Mutating a minibinder against a Mog1p/PsbP-like protein

An arginine in a loop just past a short helix marked the site on the target, a Mog1p/PsbP-like protein from Agaricales (possibly one domain of it). The 76-residue starting minibinder placed two helices near this arginine and ran its N-terminal loop across neighbouring strands. All structures and binding outcomes described here were computed predictions, and none was measured.

Target sequence: MSTSVLCNLFGGAIKAKLPITLIDASDLRQIPDTQEVFLYPQSGISVIVEILERVEATGNTDAVRFHFDSLAHDNSAESSQSDSIVIIPNDRGDNTPSAIVLTGSQKVPKFNQSAADDVRILMSLFRVETKNADLVVTFNVPVSSQDGGAVGEEGWRAAKSDFENMIRSFRIVDYGLFA

Starting binder: MKRRKKNPFKVPPKPPKFTREKLLETLIEYAENGLLEILLEFLNIPFDDDDDYYISDEELDSILKEFEEEMKKRKQ

Structure prediction before any mutation:
């Protein structure tokens, strides 16, 4: 279990706990202003936080499925499967929306490789209704890969723990971010 | 098929954080972990082309040459 620290996202407008060992990808290359990207240095796990326009959906389940399906399209996934959708309530007493959490998997092709990666996905959707915005947190956890980045079940359990810690600490501090 | 719309909000620009030293150190760390190809693939993912601050191909080549020389030193 790695030590986590409270990180500033989007200039401090959002705060969340992430393992201290993660690499902030903006230290390595340009990252879009609407994204925060973190990399695990000892595996192929990545973490992406995105600011997106709110999707139209009949309810929370349909909204998070829309984002999951859109991710599959962006990944050119050969298959995509949703395993569970649950709500993690915000019990801190601030105005951050509850997290709508989807767990699933995608088979994602890789350039110059004969087999797609098996990637487990942990996705959290925070719906900022008053600002017409969706915040999406995605952990991409390869469990089968030809590039050496895959983790076993212990690594998967650690990633789930890190994800839950991040989601339960996820706090919108400055709603001016959505102006 | 329906796609997610990009956020129309004008999110404040991120301050520049990239340094040659940080990328070199990270390349070495990933190489020592046996994960260099994963990092190299990440660096090649196309992102927003509107940004004037992204690393050029020439600068990346220069950093990769420095990385190769550093790895030779560490093998001795």
């Amino acid at each position: 279990m790695s030590t986590s620290v409270l990180c500033n996202l989007f200039g401090g407008a959002i705060k969340a706990k992430l393992p201290i060992t993660l690499i902030d990808a903006s230290d390595l290359r340009q990252i879009p202003d609407t994204q925060e990207v973190f990399l695990y240095p000892q595996s192929g796990i990545s973490v992406i936080v995105e600011i997106l326009e709110r999707v139209e959906a009949t309810g929370n389940t349909d909204a998070v499925r829309f984002h999951f399906d859109s991710l599959a399209h962006d990944n050119s996934a050969e298959s995509s499967q949703s395993d569970s959708i649950v709500i993690i309530p915000n019990d801190r007493g601030d105005n951050t929306p509850s997290a709508i959490v989807l767990t699933g998997s995608q088979k994602v092709p890789k350039f110059n490789q004969s087999a797609a990666d098996d990637v487990r996905i942990l996705m959290s959707l925070f719906r900022v209704e008053t600002k017409n915005a969706d915040l999406v947190v995605t952990f991409n956890v390869p469990v089968s890969s030809q590039d050496g980045g895959a983790v076993g079940e212990e690594g998967w359990r650690a990633a789930k723990s890190d994800f839950e810690n991040m989601i339960r600490s996820f706090r919108i501090v400055d709603y001016g971010l959505f102006a | 098929m329906k796609r997610r719309k990009k956020n129309p909000f004008k999110v404040p620009p991120k301050p520049p954080k990239f340094t040659r030293e940080k990328l070199l150190e990270t390349l070495i760390e990933y190489a020592e972990n046996g994960l260099l190809e994963i990092l190299l693939e990440f660096l090649n993912i196309p992102f927003d082309d509107d940004d004037d601050y992204y690393i050029s191909d020439e600068e990346l080549d220069s950093i990769l040459k420095e990385f190769e020389e550093e790895m030779k030193k560490r093998k001795q």

Each design was made from, and compared with, the best one so far, called the reference. All mutations were in the binder.

1. The first design carried F9I+K17E+F18V+I38E. Binder Phe9 had rested on target Ile51, Ala133 and Phe178, Lys17 had formed salt bridges with target Asp24 and Asp27, and Phe18 and Ile38 had touched target Leu28 and Asp147, respectively. The design ranked lower. Glu17 lost the salt bridges, while Glu38 paired with target Lys110 but sat near target Asp117 and Asp147. Placing acids beside acidic patches was a likely cost.

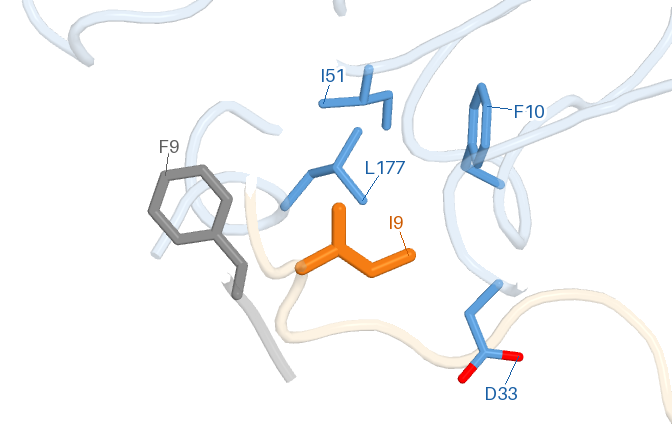
F9I among target Phe10, Asp33, Ile51 and Leu177, with the old side chain gray, the new one orange and target residues blue. Dashes in these pictures mark polar contacts in a single prediction; the discussion ignores those that don't recur across predictions.

2. L43P+F47M altered binder Leu43, which lay against target Leu28 and Arg29, and Phe47, which also met that arginine. The pair was predicted to impair binding severely, and the binder could not be placed reliably. Proline lacks an amide hydrogen and may have distorted the second helix, although its effect was not separated from that of F47M.

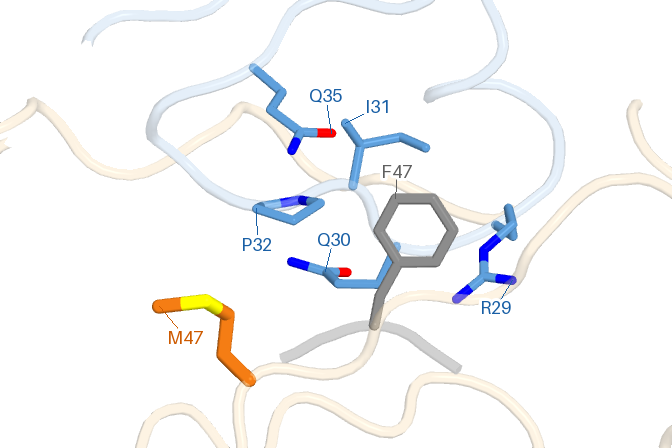
F47M beside target Arg29, Gln30, Ile31 and Pro32.

3. N7Y+L23D replaced binder Asn7, which touched target Thr34 and Ile51, and Leu23, which reached from the first helix to target Leu28. This design ranked far lower, with no dependable binding arrangement. Burying a carboxylate against leucine would be costly, though the bulkier Tyr7 might also have contributed.

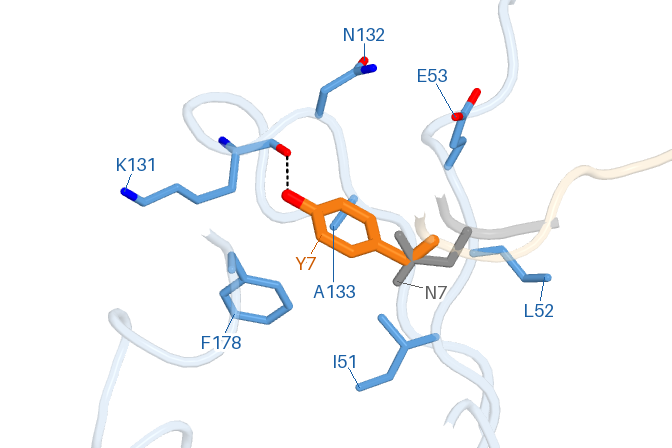
N7Y near target Ile51, Glu53, Asn132 and Phe178.

4. T19N+Y54W changed two binder loop residues: Thr19 had grazed target Asp27, and Tyr54 had leaned on target Gln30. The design ranked higher and became the reference. Asn19 made a backbone-to-backbone hydrogen bond with target Asp27, whereas Trp54 only brushed target Arg29 and Gln30. Binder Glu29 and Tyr53 gained contact with target Pro41 and Gln30, respectively. The new hydrogen bond may have anchored the loop, but neither mutation was tested alone.

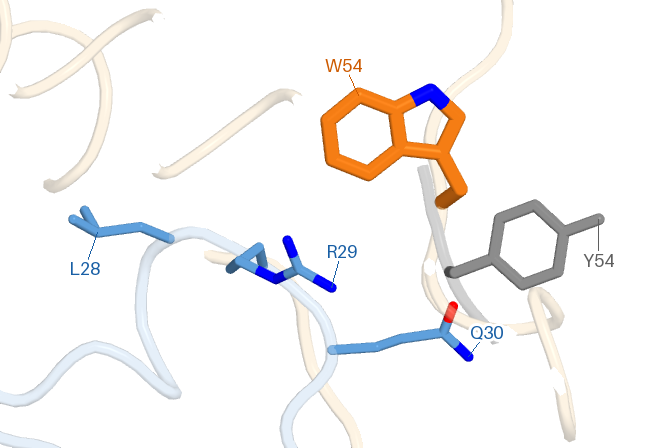
Y54W with target Leu28, Arg29 and Gln30.

5. Next came F9M+I45Q. In the reference, binder Phe9 touched target Asn132, Ala133 and Phe178, and the Ile45 backbone hydrogen-bonded to target Arg29. Predicted binding was essentially unchanged, so the reference stayed. Met9 settled on target Thr34 and Ile51, suggesting that a flexible nonpolar chain could find alternative packing. Gln45 kept the hydrogen bond, which did not use its side chain.

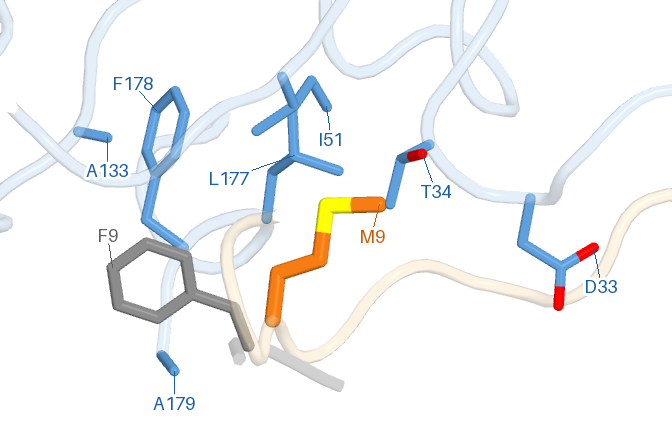
F9M amid target Thr34, Ile51, Ala133 and Phe178.

6. K5R+Y53F exchanged binder Lys5, which lay along target Glu53, and Tyr53, which lay on target Gln30. The design ranked about level with the reference and was not kept. Both new side chains made only glancing contact, and binder Arg4 lost its salt bridge to target Glu50. These loop contacts apparently mattered little.

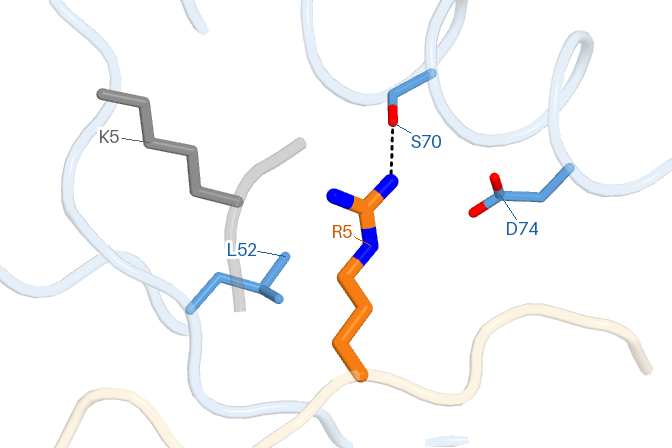
K5R with target Leu52, Ser70 and Asp74.

7. M1V+Y30R+E41K+F42Y spanned the N-terminus and both interface helices. Binder Met1 had touched target Asp69, Tyr30 had met target Tyr40 and Pro41, Glu41 had paired with target Lys110, and Phe42 had covered target Ala25, Arg29, Val37 and Leu39. The combination was predicted to impair binding greatly. Lys41 lost the salt bridge, Arg30 no longer rested on target Pro41, and Tyr42 lost target Val37. Charge reversal and added polarity at nonpolar contacts were both plausible causes.

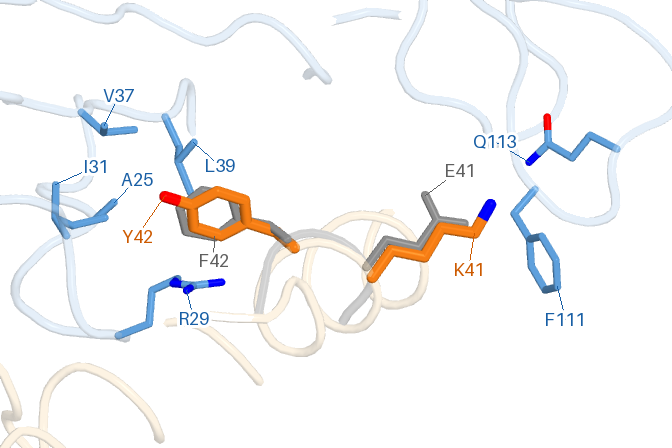
F42Y and E41K with target Ala25, Arg29, Val37, Leu39, Phe111 and Gln113.

8. R3Q+T26Y replaced binder Arg3, next to target His73, and Thr26, which sat against target Ile23 and Leu28. It ranked lower. The new residues kept those partners, and binder Lys22 gained a salt bridge to target Asp27. However, binder Asn19 lost its backbone hydrogen bond, and Glu29 left target Pro41. The large ring may have shifted the first helix.

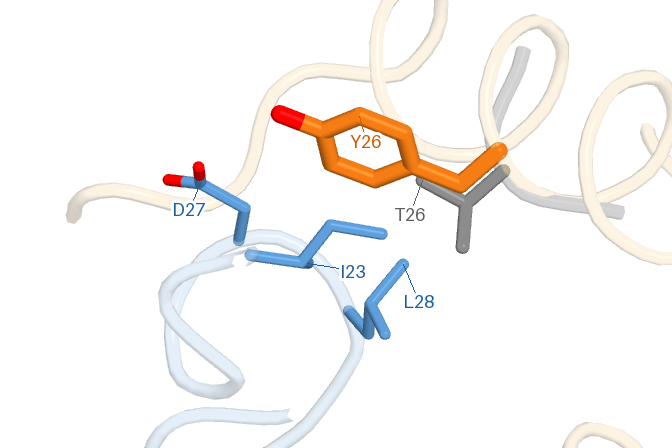
T26Y beside target Ile23, Asp27 and Leu28.

9. F9L+Y30L put leucine in place of two binder aromatics: Phe9, on target Asn132, Ala133 and Phe178, and Tyr30, which touched target Pro41 and hydrogen-bonded to the backbone of target Tyr40. Together they were predicted to impair binding. Leu9 moved to target Thr34, Ile51 and Leu177, and Leu30 kept only the proline contact. Since a similar move by Met9 had been tolerated, losing the ring at position 30 seemed the likelier cost.

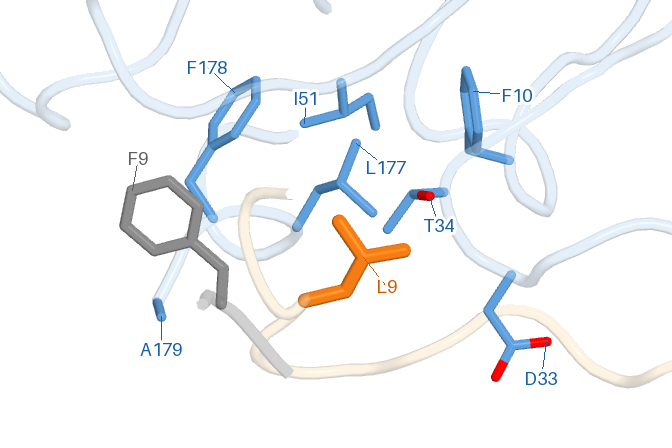
F9L among target Thr34, Ile51, Leu177 and Phe178.

10. K2R+P8K+P16E+Y30F followed. Binder Lys2 had touched target Phe66, Pro8 had touched target Glu53, Pro16 had no consistent partner, and Tyr30 had met target Tyr40 and Pro41. The set was predicted to improve binding and became the reference. Lys8 formed a salt bridge with target Glu53, Phe30 gave up a hydrogen bond but rested on target Leu39 and Pro41, and binder Phe9 gained target Ile51 and Leu52. Arg2 and Glu16 made little or no contact, so the new charge pair and nonpolar packing were the more plausible contributors.

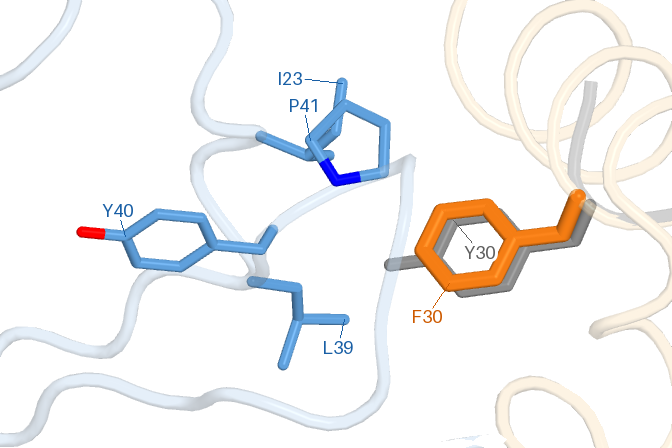
Y30F with target Ile23, Leu39, Tyr40 and Pro41.

11. This design carried F9I+F18E+L35D+F47W. Binder Phe9 had occupied the patch around target Ile51 and Phe178, Phe18 had skimmed target residues 27 to 29, Leu35 had lain on target Gln42 and Ser43, and Phe47 on target Arg29 and Pro32. It ranked far lower and gave no trustworthy placement. Turning two hydrophobic residues into acids may have undermined the interface or the binder's own fold.

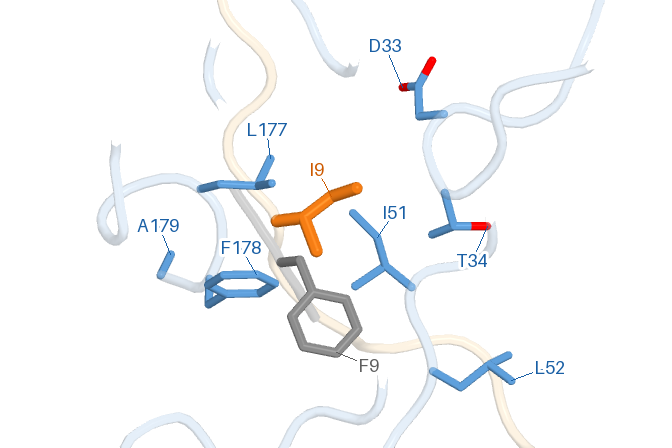
F9I near target Thr34, Ile51, Leu52 and Phe178.

12. In P12K+L23F+L39I+I45L, binder Pro12 had rested on target Phe10 and Leu23 on target Leu28. Binder Leu39 had made only faint contact, and the Ile45 backbone had bonded to target Arg29. The design ranked lower. Phe23 and Ile39 both touched target Leu28 and Leu45 kept the bond, but Lys12 left target Phe10. Binder Lys8 lost its salt bridge and Phe9 part of its packing, suggesting a loosened N-terminal loop.

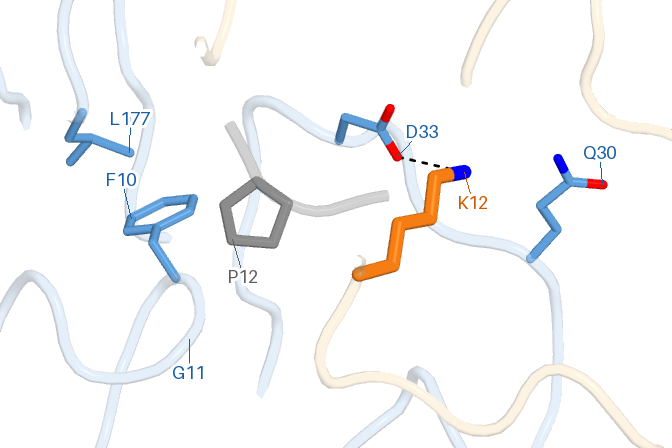
P12K with target Phe10, Gly11, Gln30 and Asp33.

13. R2K+F9K+P12K+F30M changed binder Arg2, which grazed target His73; Phe9, in its patch around target Ile51; Pro12, on target Phe10; and Phe30, on target Leu39 and Pro41. These mutations were predicted to impair binding. Lys9 shifted to target residues 177 to 179, and Met30 touched only target Ile23. Lys12 gained a salt bridge with target Glu36, which probably could not offset the lost aromatic packing.

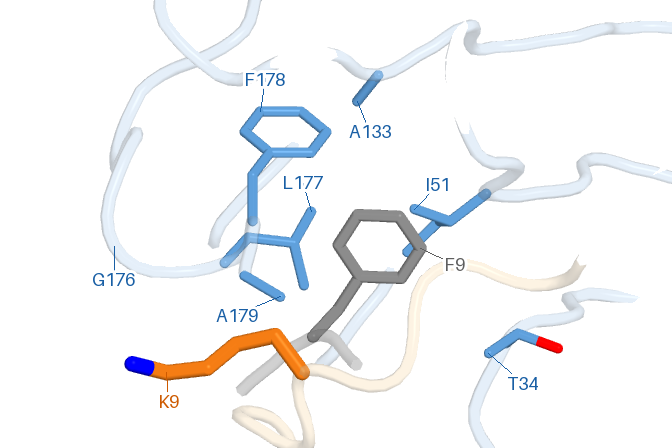
F9K among target Ile51, Ala133, Leu177, Phe178 and Ala179.

14. K22T+L35Y replaced binder Lys22, against target Asp27, and Leu35, against target Gln42 and Ser43. The result ranked far lower, and no reliable complex emerged to explain why. Both designs that replaced Leu35 fared badly, hinting that a medium-sized aliphatic chain suited this spot, although neither isolated the mutation.

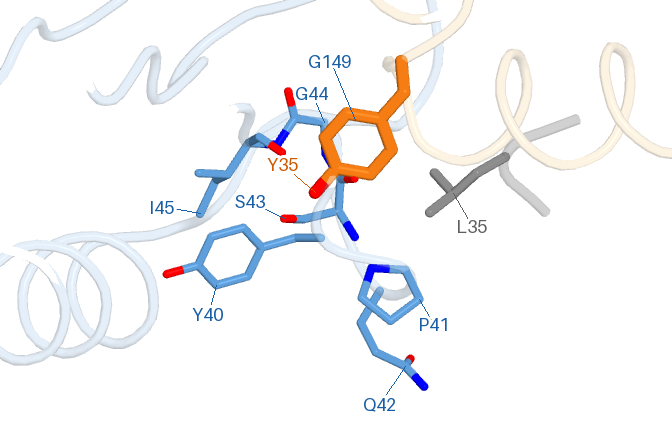
L35Y beside target Pro41, Gln42, Ser43 and Gly44.

15. I45L+I63V altered binder Ile45, whose backbone bonded to target Arg29, and Ile63, a third-helix residue with no lasting target contact. The design ranked higher and became the reference. Leu45 kept the same hydrogen bond and Val63 gained no partner, so the contacts did not explain the gain.

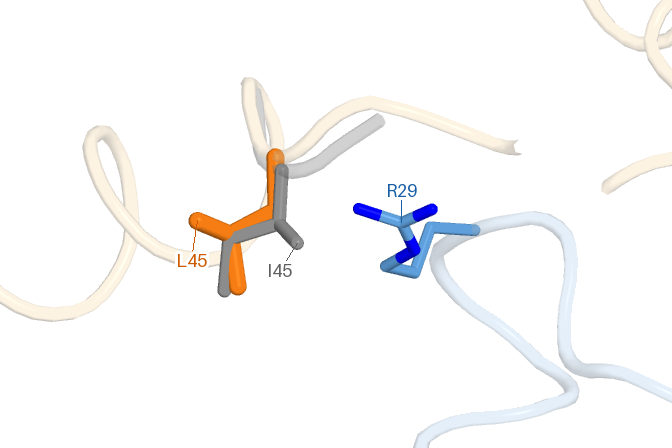
I45L next to target Arg29.

Design 15 was the best overall and ranked far higher than the start, with a confidently predicted interface. It carried K2R+P8K+P16E+T19N+Y30F+I45L+Y54W+I63V.

Final binder: MRRRKKNKFKVPPKPEKFNREKLLETLIEFAENGLLEILLEFLNLPFDDDDDYWISDEELDSVLKEFEEEMKKRKQ

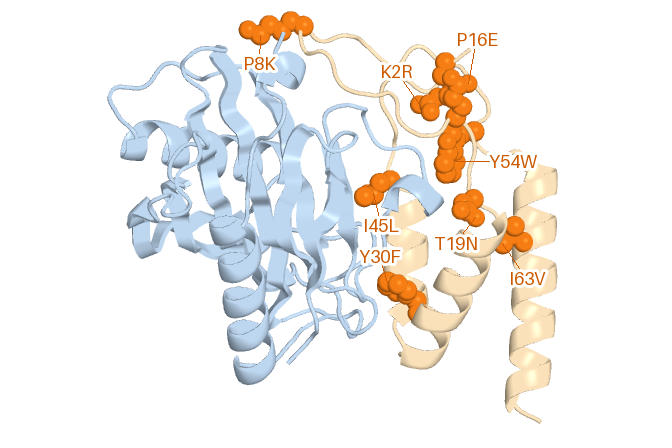
The final complex, with the target pale blue, the binder pale orange and side chains that differ from the start as orange spheres.

The predictions favored a binder that surrounded target Leu28 and Arg29 with hydrophobic side chains (Leu23, Phe42, Leu43 and, in the final model, Trp54). Backbone hydrogen bonds ran from binder positions 42 and 45 to that arginine, and from Asn19 to target Asp27. Phenylalanine at binder position 30 suited target Leu39 and Pro41, while position 9 took phenylalanine, or apparently methionine, near target Ile51. Binder Leu35 covered target Gln42 and Ser43, and Lys8 and Glu41 faced the opposite charges of target Glu53 and Lys110.

Because mutations always came in groups, the warnings remained inferences. The predictions disfavored acids at binder positions 17, 18, 23, 35 and 38, positive charge at 9, 12, 30 and 41, tyrosine at 26, 35 and 42, and proline at 43 in the second helix.